# Editing a nanobody against an archaeal PqqD family protein

The target is a PqqD family protein from Archaea.

Target sequence: MELEKLYKKGNVARAEDGSLLLVNDDKVAYSVNEVVIMIWDVCNGISFKELVNVIASSSGEDTAQLKPALEGLINEMVEAKLIEIR

Starting nanobody, numbered sequentially along the chain: QVQLVESGGGLVQAGGSLRLSCTASGRTFGRLIMAWFRQAPGKERDRVSAISSDGGETWYHDSVKGRFTISRDNAKNTVYLQMNSLKPEDTAVYYCAAWPPGRGEYSISRVYWGQGTQVTVSS

Structure prediction before any mutation:
Amino acid sequence: MELEKLYKKGNVARAEDGSLLLVNDDKVAYSVNEVVIMIWDVCNGISFKELVNVIASSSGEDTAQLKPALEGLINEMVEAKLIEIR
Amino acid sequence: QVQLVESGGGLVQAGGSLRLSCTASGRTFGRLIMAWFRQAPGKERDRVSAISSDGGETWYHDSVKGRFTISRDNAKNTVYLQMNSLKPEDTAVYYCAAWPPGRGEYSISRVYWGQGTQVTVSS
Repeated sequence: MELEKLYKKGNVARAEDGSLLLVNDDKVAYSVNEVVIMIWDVCNGISFKELVNVIASSSGEDTAQLKPALEGLINEMVEAKLIEIR
Repeated sequence: QVQLVESGGGLVQAGGSLRLSCTASGRTFGRLIMAWFRQAPGKERDRVSAISSDGGETWYHDSVKGRFTISRDNAKNTVYLQMNSLKPEDTAVYYCAAWPPGRGEYSISRVYWGQGTQVTVSS
């Protein structure tokens, strides 16, 4: 895990009403919020540890509480083919 | 798994009305946000209207406000779009969409789509 890197996959689709979707390469869409878009967007070859540090710095959240929430999200996004682990 | 089936599309003259229905198969329809999207040829799919799981909150694109009304009947697992004062610009394939409400700030929700129903408004 510490040597593995996270890479975003898919594309953002924005409707004219401001709603946010992430669409994977199989054209499956997921409803997301602005925070999830930011997290997905920073996954450009960083490790999970680096991701936790970036989000903790910007949010001010305690890493002990943030880490399990981010791990859950990343697992969902890997299953959804929105993040690839390499 | 959720399957969505739209009905009620067709050909109508400008100024006329149609009522679209979308019935979801599955056990927990009262837990889904429901929405109508439309896609005209050569354009992106845009959200037309949405309704919260309990029906207490609705949203409308500015281009349909005052003309379209979304409603739901959770006992029948059905969402409706009443379309009044139809214009040729409303011509599109209309898609029903559904997803669960967010579980928190760090989550995603898969969007389920119907196959679409054609609405054609002639002048």

All structures and binding outcomes here are computed predictions, not laboratory measurements.

## CDR3 along the target's strand and helices

The first edit is arginine 110 to histidine, in the binder's CDR3 loop. Arg110 lies against the target's strand residues Val28 and Tyr30. The variant is predicted to behave as a compromised binder relative to the reference, the best design so far, which here is the starting nanobody. It has no reliable placement on the target, so its contacts are unknown. Histidine may be too short to cover this surface as arginine does.

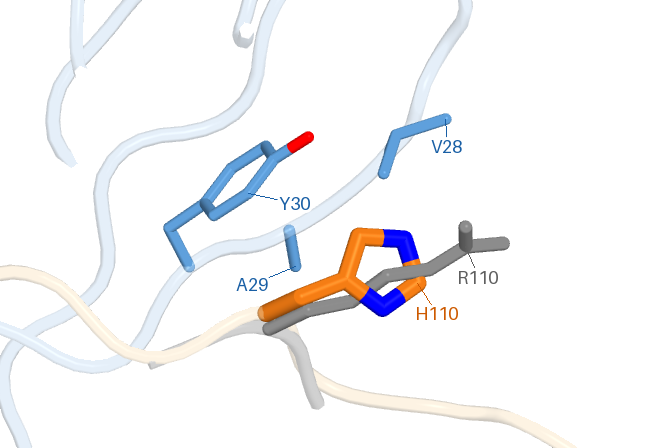
Arginine 110 to histidine beside Val28, Ala29 and Tyr30, with the old side chain gray, the new one orange and target residues blue. These views use one predicted model apiece and draw its polar contacts as dashes; the text follows the consensus of the predictions, so the two can differ.

Next comes tyrosine 106 to tryptophan. Tyr106 nestles among the target's helical residues Val35, Ile39, Leu66, Ala69, Leu70 and Leu73, and hydrogen-bonds to its Glu61. Under this edit, the predicted interaction is disfavoured. No dependable complex emerges, but tryptophan is bulkier and lacks the hydroxyl, so it plausibly fits this hydrophobic pocket less well.

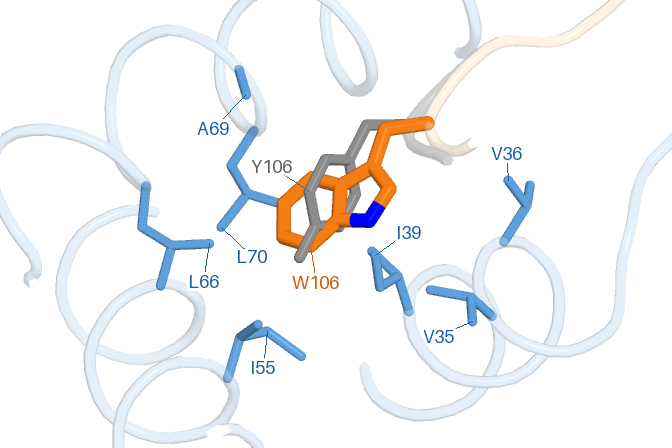
Tyrosine 106 to tryptophan among target residues including Val35, Ile39, Leu66 and Leu70.

Another variant combines arginine 103 to valine, tyrosine 106 to lysine and serine 107 to glutamate. Beside the pocket-filling Tyr106, Ser107 only grazes the target's Val36, Leu73 and Glu76, while Arg103 has no consistent partner. Carrying these edits, the binder is predicted to be weaker than the reference, and its position is uncertain. Burying lysine or placing glutamate near Glu76 could be costly, though the effects cannot be separated.

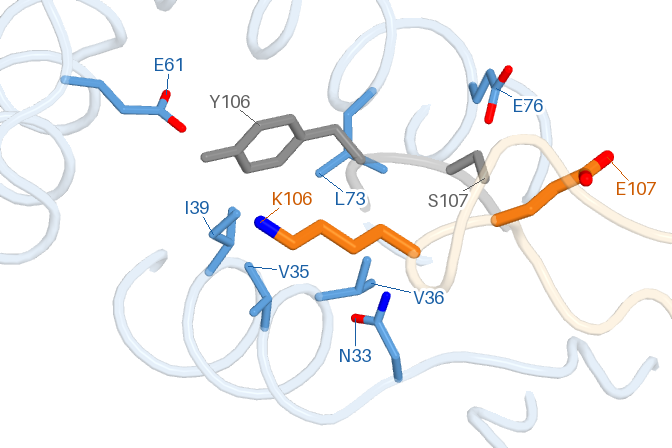
Tyrosine 106 to lysine and serine 107 to glutamate, overlaid on the earlier design's pose near the target's Val35, Glu61, Leu73 and Glu76.

Glutamate 105 to lysine is paired with tyrosine 106 to leucine, again in the pocket. Glu105 rests on the target's Val35, hydrogen-bonds through its backbone to Asn33, and sits near the like-charged Glu61. One would expect this variant to bind about as tightly as the reference, which stays unchanged.

Lys105 keeps only the backbone bond. Leu106 retains the target's Ala69, Leu70 and Leu73 but loses the other tyrosine contacts, while the binder's framework Arg47 gains a hydrogen bond to target Ser19. Relief of charge repulsion may offset a less completely filled pocket.

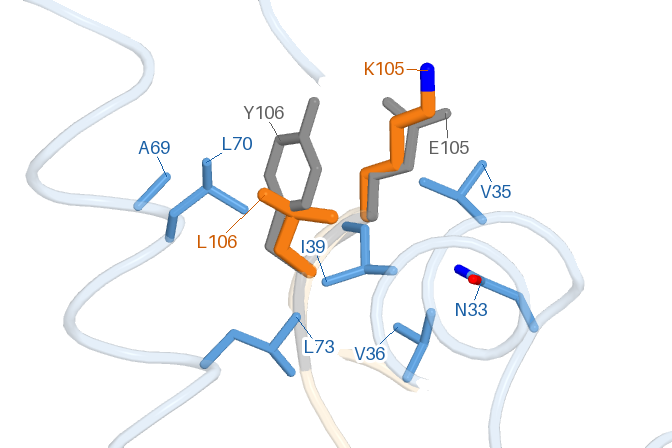
Glutamate 105 to lysine and tyrosine 106 to leucine near the target's Asn33, Ala69, Leu70 and Leu73.

## The CDR3 residues around the strand pairing

Serine 107 to threonine comes with serine 109 to asparagine. Ser107 makes only glancing contact, whereas Ser109 forms a backbone-to-backbone hydrogen bond with the target's Ser31. In this variant, the modelled interaction is weakened, and no pose can be trusted. Either larger side chain might disturb the loop where it pairs with the target's strand.

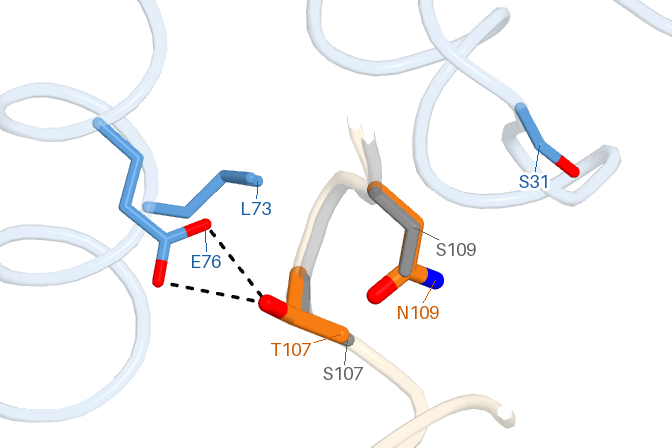
Serine 107 to threonine and serine 109 to asparagine, with the target's Ser31, Leu73 and Glu76.

Isoleucine 108 to leucine changes shape without changing size. Ile108 sits between the target's strand and a helix, touching Tyr30, Val32, Glu76 and Met77, with a backbone hydrogen bond to Glu76. Benchmarked against the reference, the variant ranks lower for predicted binding. Its placement is unresolved. Isoleucine branches next to the backbone, which favours an extended chain and may suit this niche more closely.

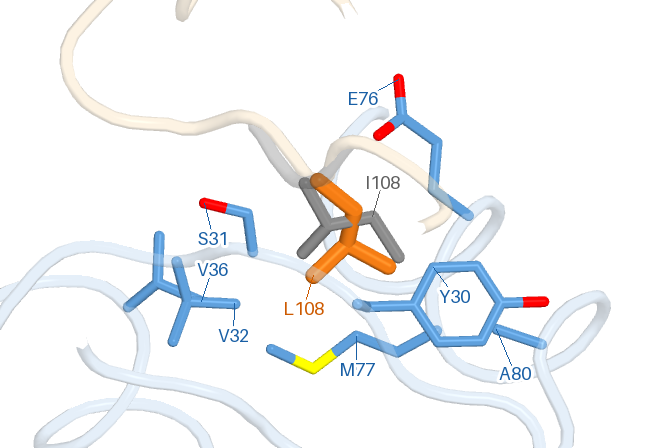
Isoleucine 108 to leucine among target residues including Tyr30, Val32, Glu76 and Met77.

Isoleucine 108 to leucine then appears with arginine 110 to serine. Both original side chains touch the target's Tyr30. The variant is predicted to behave as a poorer binder, again without a credible complex. Serine would probably leave the target's Val28 and Tyr30 less covered, but the leucine edit alone could explain the decline.

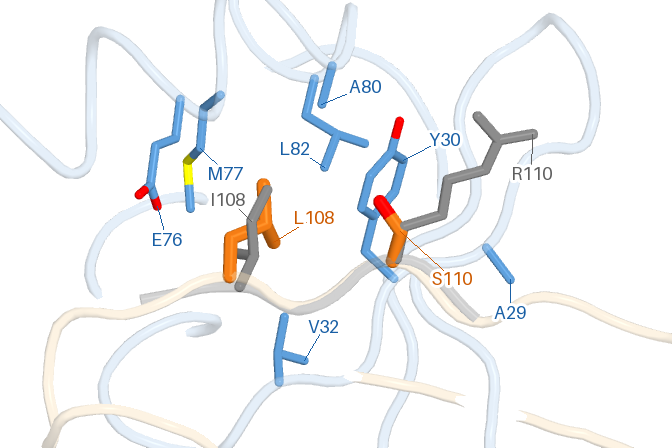
Isoleucine 108 to leucine and arginine 110 to serine near the target's Tyr30, Val32 and Met77.

The next edits are glycine 104 to leucine and valine 111 to isoleucine. Gly104 brushes the target's Asn33. Val111 pairs its backbone with the target's Ala29 and lies against Ala29, Tyr30 and Ser31. With these edits, the computed interaction is disfavoured, and the binding geometry is unclear. The loop may need glycine's flexibility, or position 111 may have little spare room.

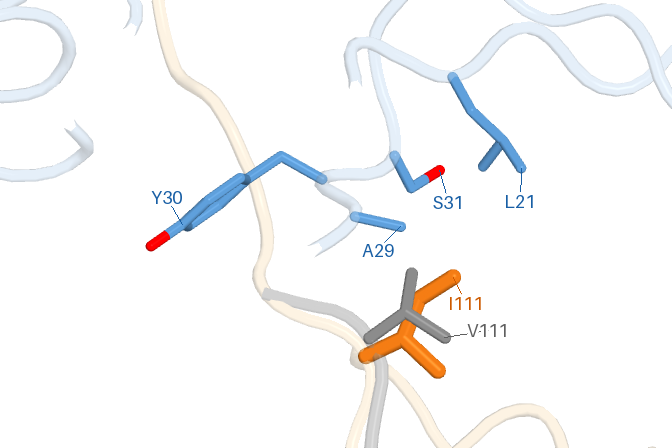
Valine 111 to isoleucine beside the target's Leu21, Ala29, Tyr30 and Ser31.

Arginine 103 to tryptophan and serine 107 to methionine enlarge residues that have little or no steady contact with the target. Carrying them, the binder is probably weaker than the reference, according to the prediction. No convincing pose results, and the original contacts do not explain the loss.

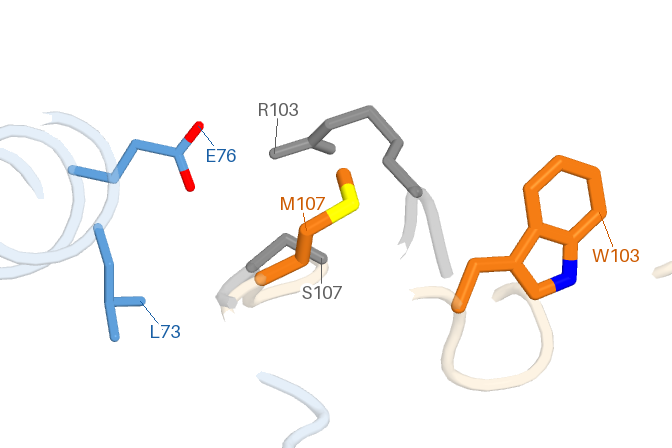
Arginine 103 to tryptophan and serine 107 to methionine, with the target's Leu73 and Glu76.

## CDR2 and the loop near the target's Asn33

Serine 53 to threonine, in CDR2, accompanies glutamate 105 to proline. Ser53 has no regular target contact, while Glu105 touches the target's Asn33 and Val35, close to Glu61. One would expect this variant to bind far more tightly than the reference, and both edits carry forward as the new reference.

Thr53 still has no steady partner. Pro105 keeps the backbone bond to Asn33 and gives up the Val35 contact. Removing the negative charge near Glu61 may help, as suggested for lysine, and proline may also stiffen the loop in a useful shape. Neither edit is tested alone, so the credit remains unassigned.

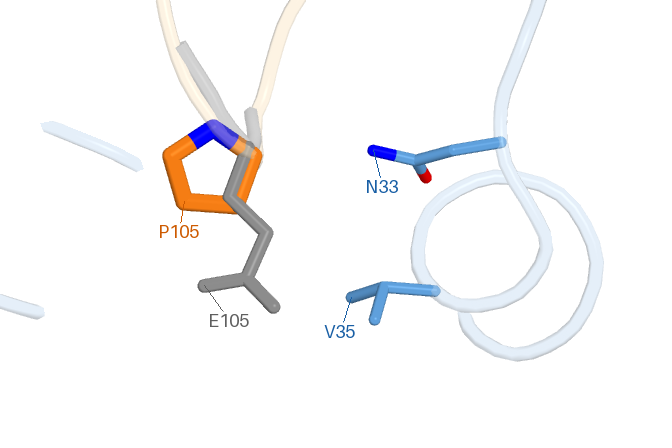
Glutamate 105 to proline beside the target's Asn33 and Val35.

## The strand pairing and its flanks

Proline 100 to lysine, serine 107 to glycine and valine 111 to phenylalanine come together. Pro100 has no stable contact, Ser107 skims the target's helices, and Val111 pairs with its strand. In this variant, the predicted interaction is greatly weakened, with no well-defined complex. Phenylalanine could crowd the strand pairing, or the other edits could loosen the loop.

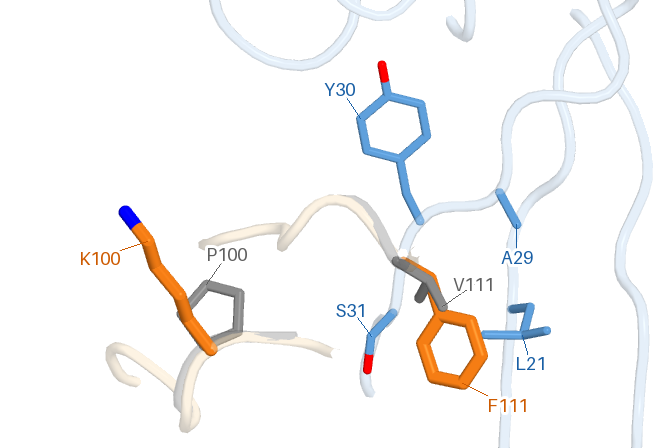
Valine 111 to phenylalanine and proline 100 to lysine, with the target's Leu21, Ala29, Tyr30 and Ser31.

Serine 109 to threonine adds a methyl group to the residue whose backbone bonds with the target's Ser31. Set against the reference, the variant ranks lower for predicted binding. The hydrogen bond survives, so the contacts do not account for the drop. A small side chain may simply fit more comfortably here.

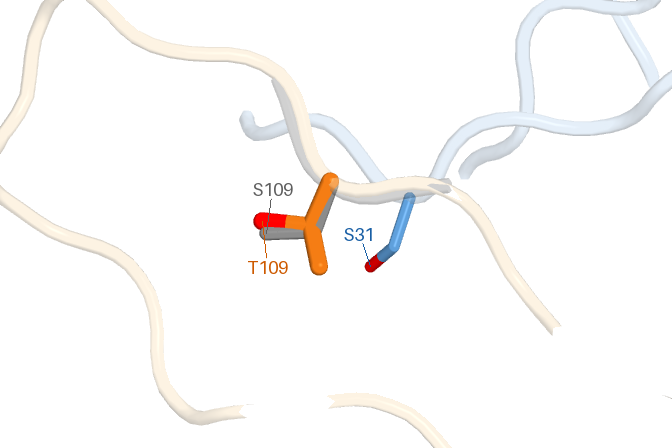
Serine 109 to threonine beside the target's Ser31.

Serine 107 to methionine and isoleucine 108 to leucine now join valine 111 to serine. The original residues run from the target's Leu73 and Glu76 across to Ala29. The variant is predicted to behave as a severely compromised binder and cannot be placed with confidence. Leu108 is already unfavourable by itself, and serine at 111 may additionally sacrifice nonpolar packing.

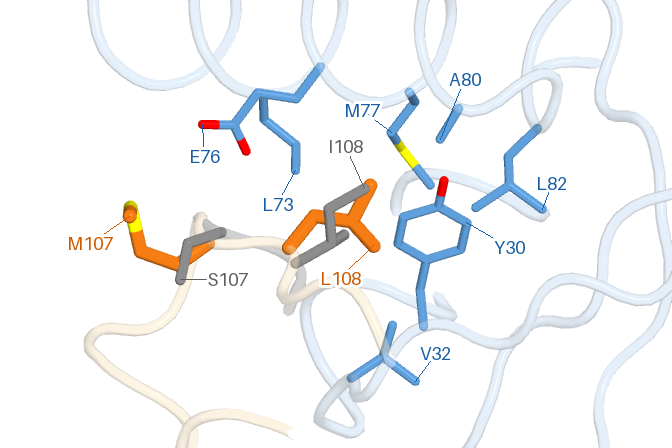
Isoleucine 108 to leucine and serine 107 to methionine near the target's Tyr30, Leu73, Glu76 and Met77.

Isoleucine 108 to valine is combined with valine 111 to lysine, altering residues that both lean on the target's Tyr30. Under these edits, the modelled interaction is strongly disfavoured, and the pose is undetermined. Valine keeps isoleucine's branching but may underfill its niche, while lysine brings length and charge to a site that valine occupies compactly. Either could be responsible.

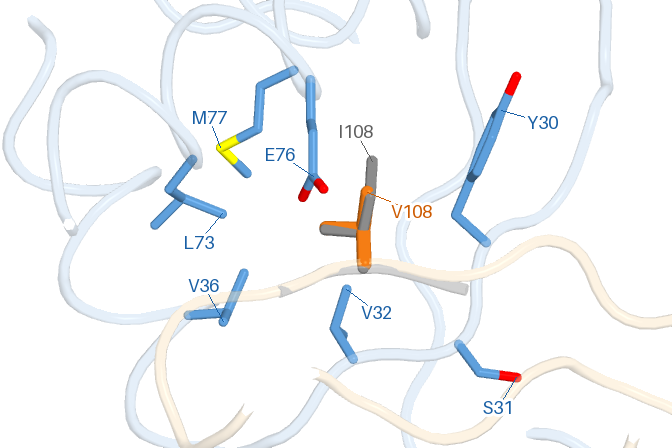
Isoleucine 108 to valine among target residues including Tyr30, Val32, Leu73 and Met77.

## The start of CDR3, and CDR1

Glycine 102 to leucine adds a side chain where the binder has no steady target contact. Carrying this edit, the binder is predicted to be stronger than the reference, and the variant takes its place. Leu102 now rests against the target's Val32. Because the edit stands alone, the gain belongs to it, most likely through added hydrophobic packing.

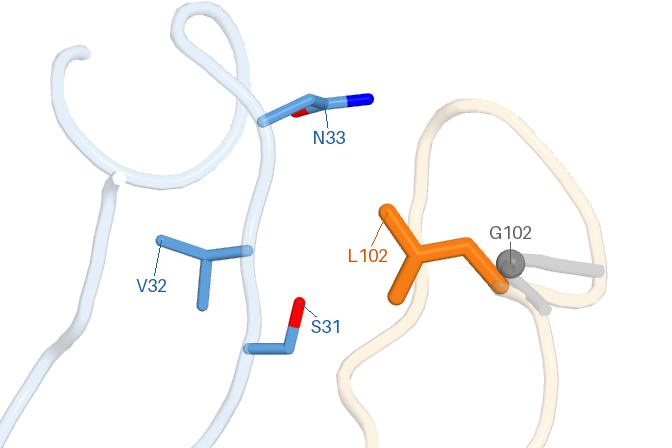
Glycine 102 to leucine beside the target's Ser31, Val32 and Asn33.

Glycine 30 to serine and methionine 34 to leucine, both in CDR1, come with proline 100 to leucine in CDR3. None of the original residues touches the target consistently. One would expect this variant to bind more tightly than the reference, and all its edits are kept. The new residues also lack steady target contacts, so any benefit is presumably indirect, perhaps through loop shape.

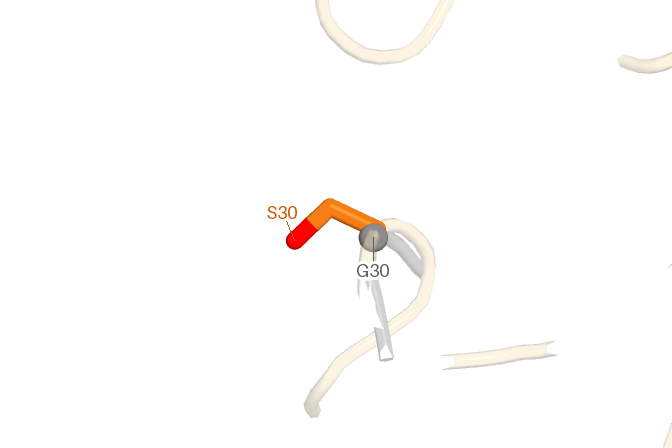
Glycine 30 to serine, with no target residue close enough to be drawn.

## The assembled interface

This last variant is the best overall, with a confidently modelled interface and far better predicted binding than the start. It carries Ser30, Leu34, Thr53, Leu100, Leu102 and Pro105.

Final sequence: QVQLVESGGGLVQAGGSLRLSCTASGRTFSRLILAWFRQAPGKERDRVSAISTDGGETWYHDSVKGRFTISRDNAKNTVYLQMNSLKPEDTAVYYCAAWLPLRGPYSISRVYWGQGTQVTVSS

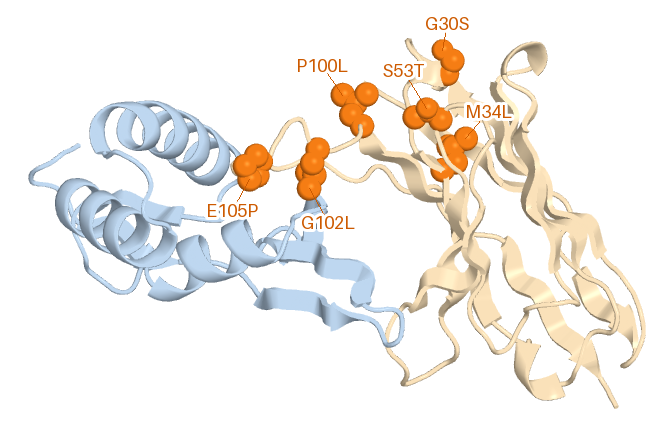
The final complex, with the target pale blue, the binder pale orange and side chains that differ from the start as orange spheres.

## What this target wants

The predictions favour an interface carried by CDR3. Binder Tyr106 fills the hydrophobic helical pocket and reaches the target's Glu61. Leucine there holds level only in a variant that also carries Lys105. Position 108 favours isoleucine, even over leucine. Small Ser109 and compact Val111 pair with the target's strand backbone, while the long Arg110 covers its Val28 and Tyr30.

Around this core, the predictions favour a hydrophobic side chain at 102, against the target's Val32, and proline at 105, at least alongside Thr53. In the final model, binder Arg103 forms a salt bridge with target Glu76, Arg47 forms one with Asp17, and Trp59 and Trp99 lie against Asp17 and Ser31 respectively.

The predictions argue against tryptophan at 106, threonine at 109 and histidine at 110. Less certainly, since the evidence comes from combined edits, they suggest avoiding negative charge at 105, charge in the pocket, and replacement of Ser107 or Val111.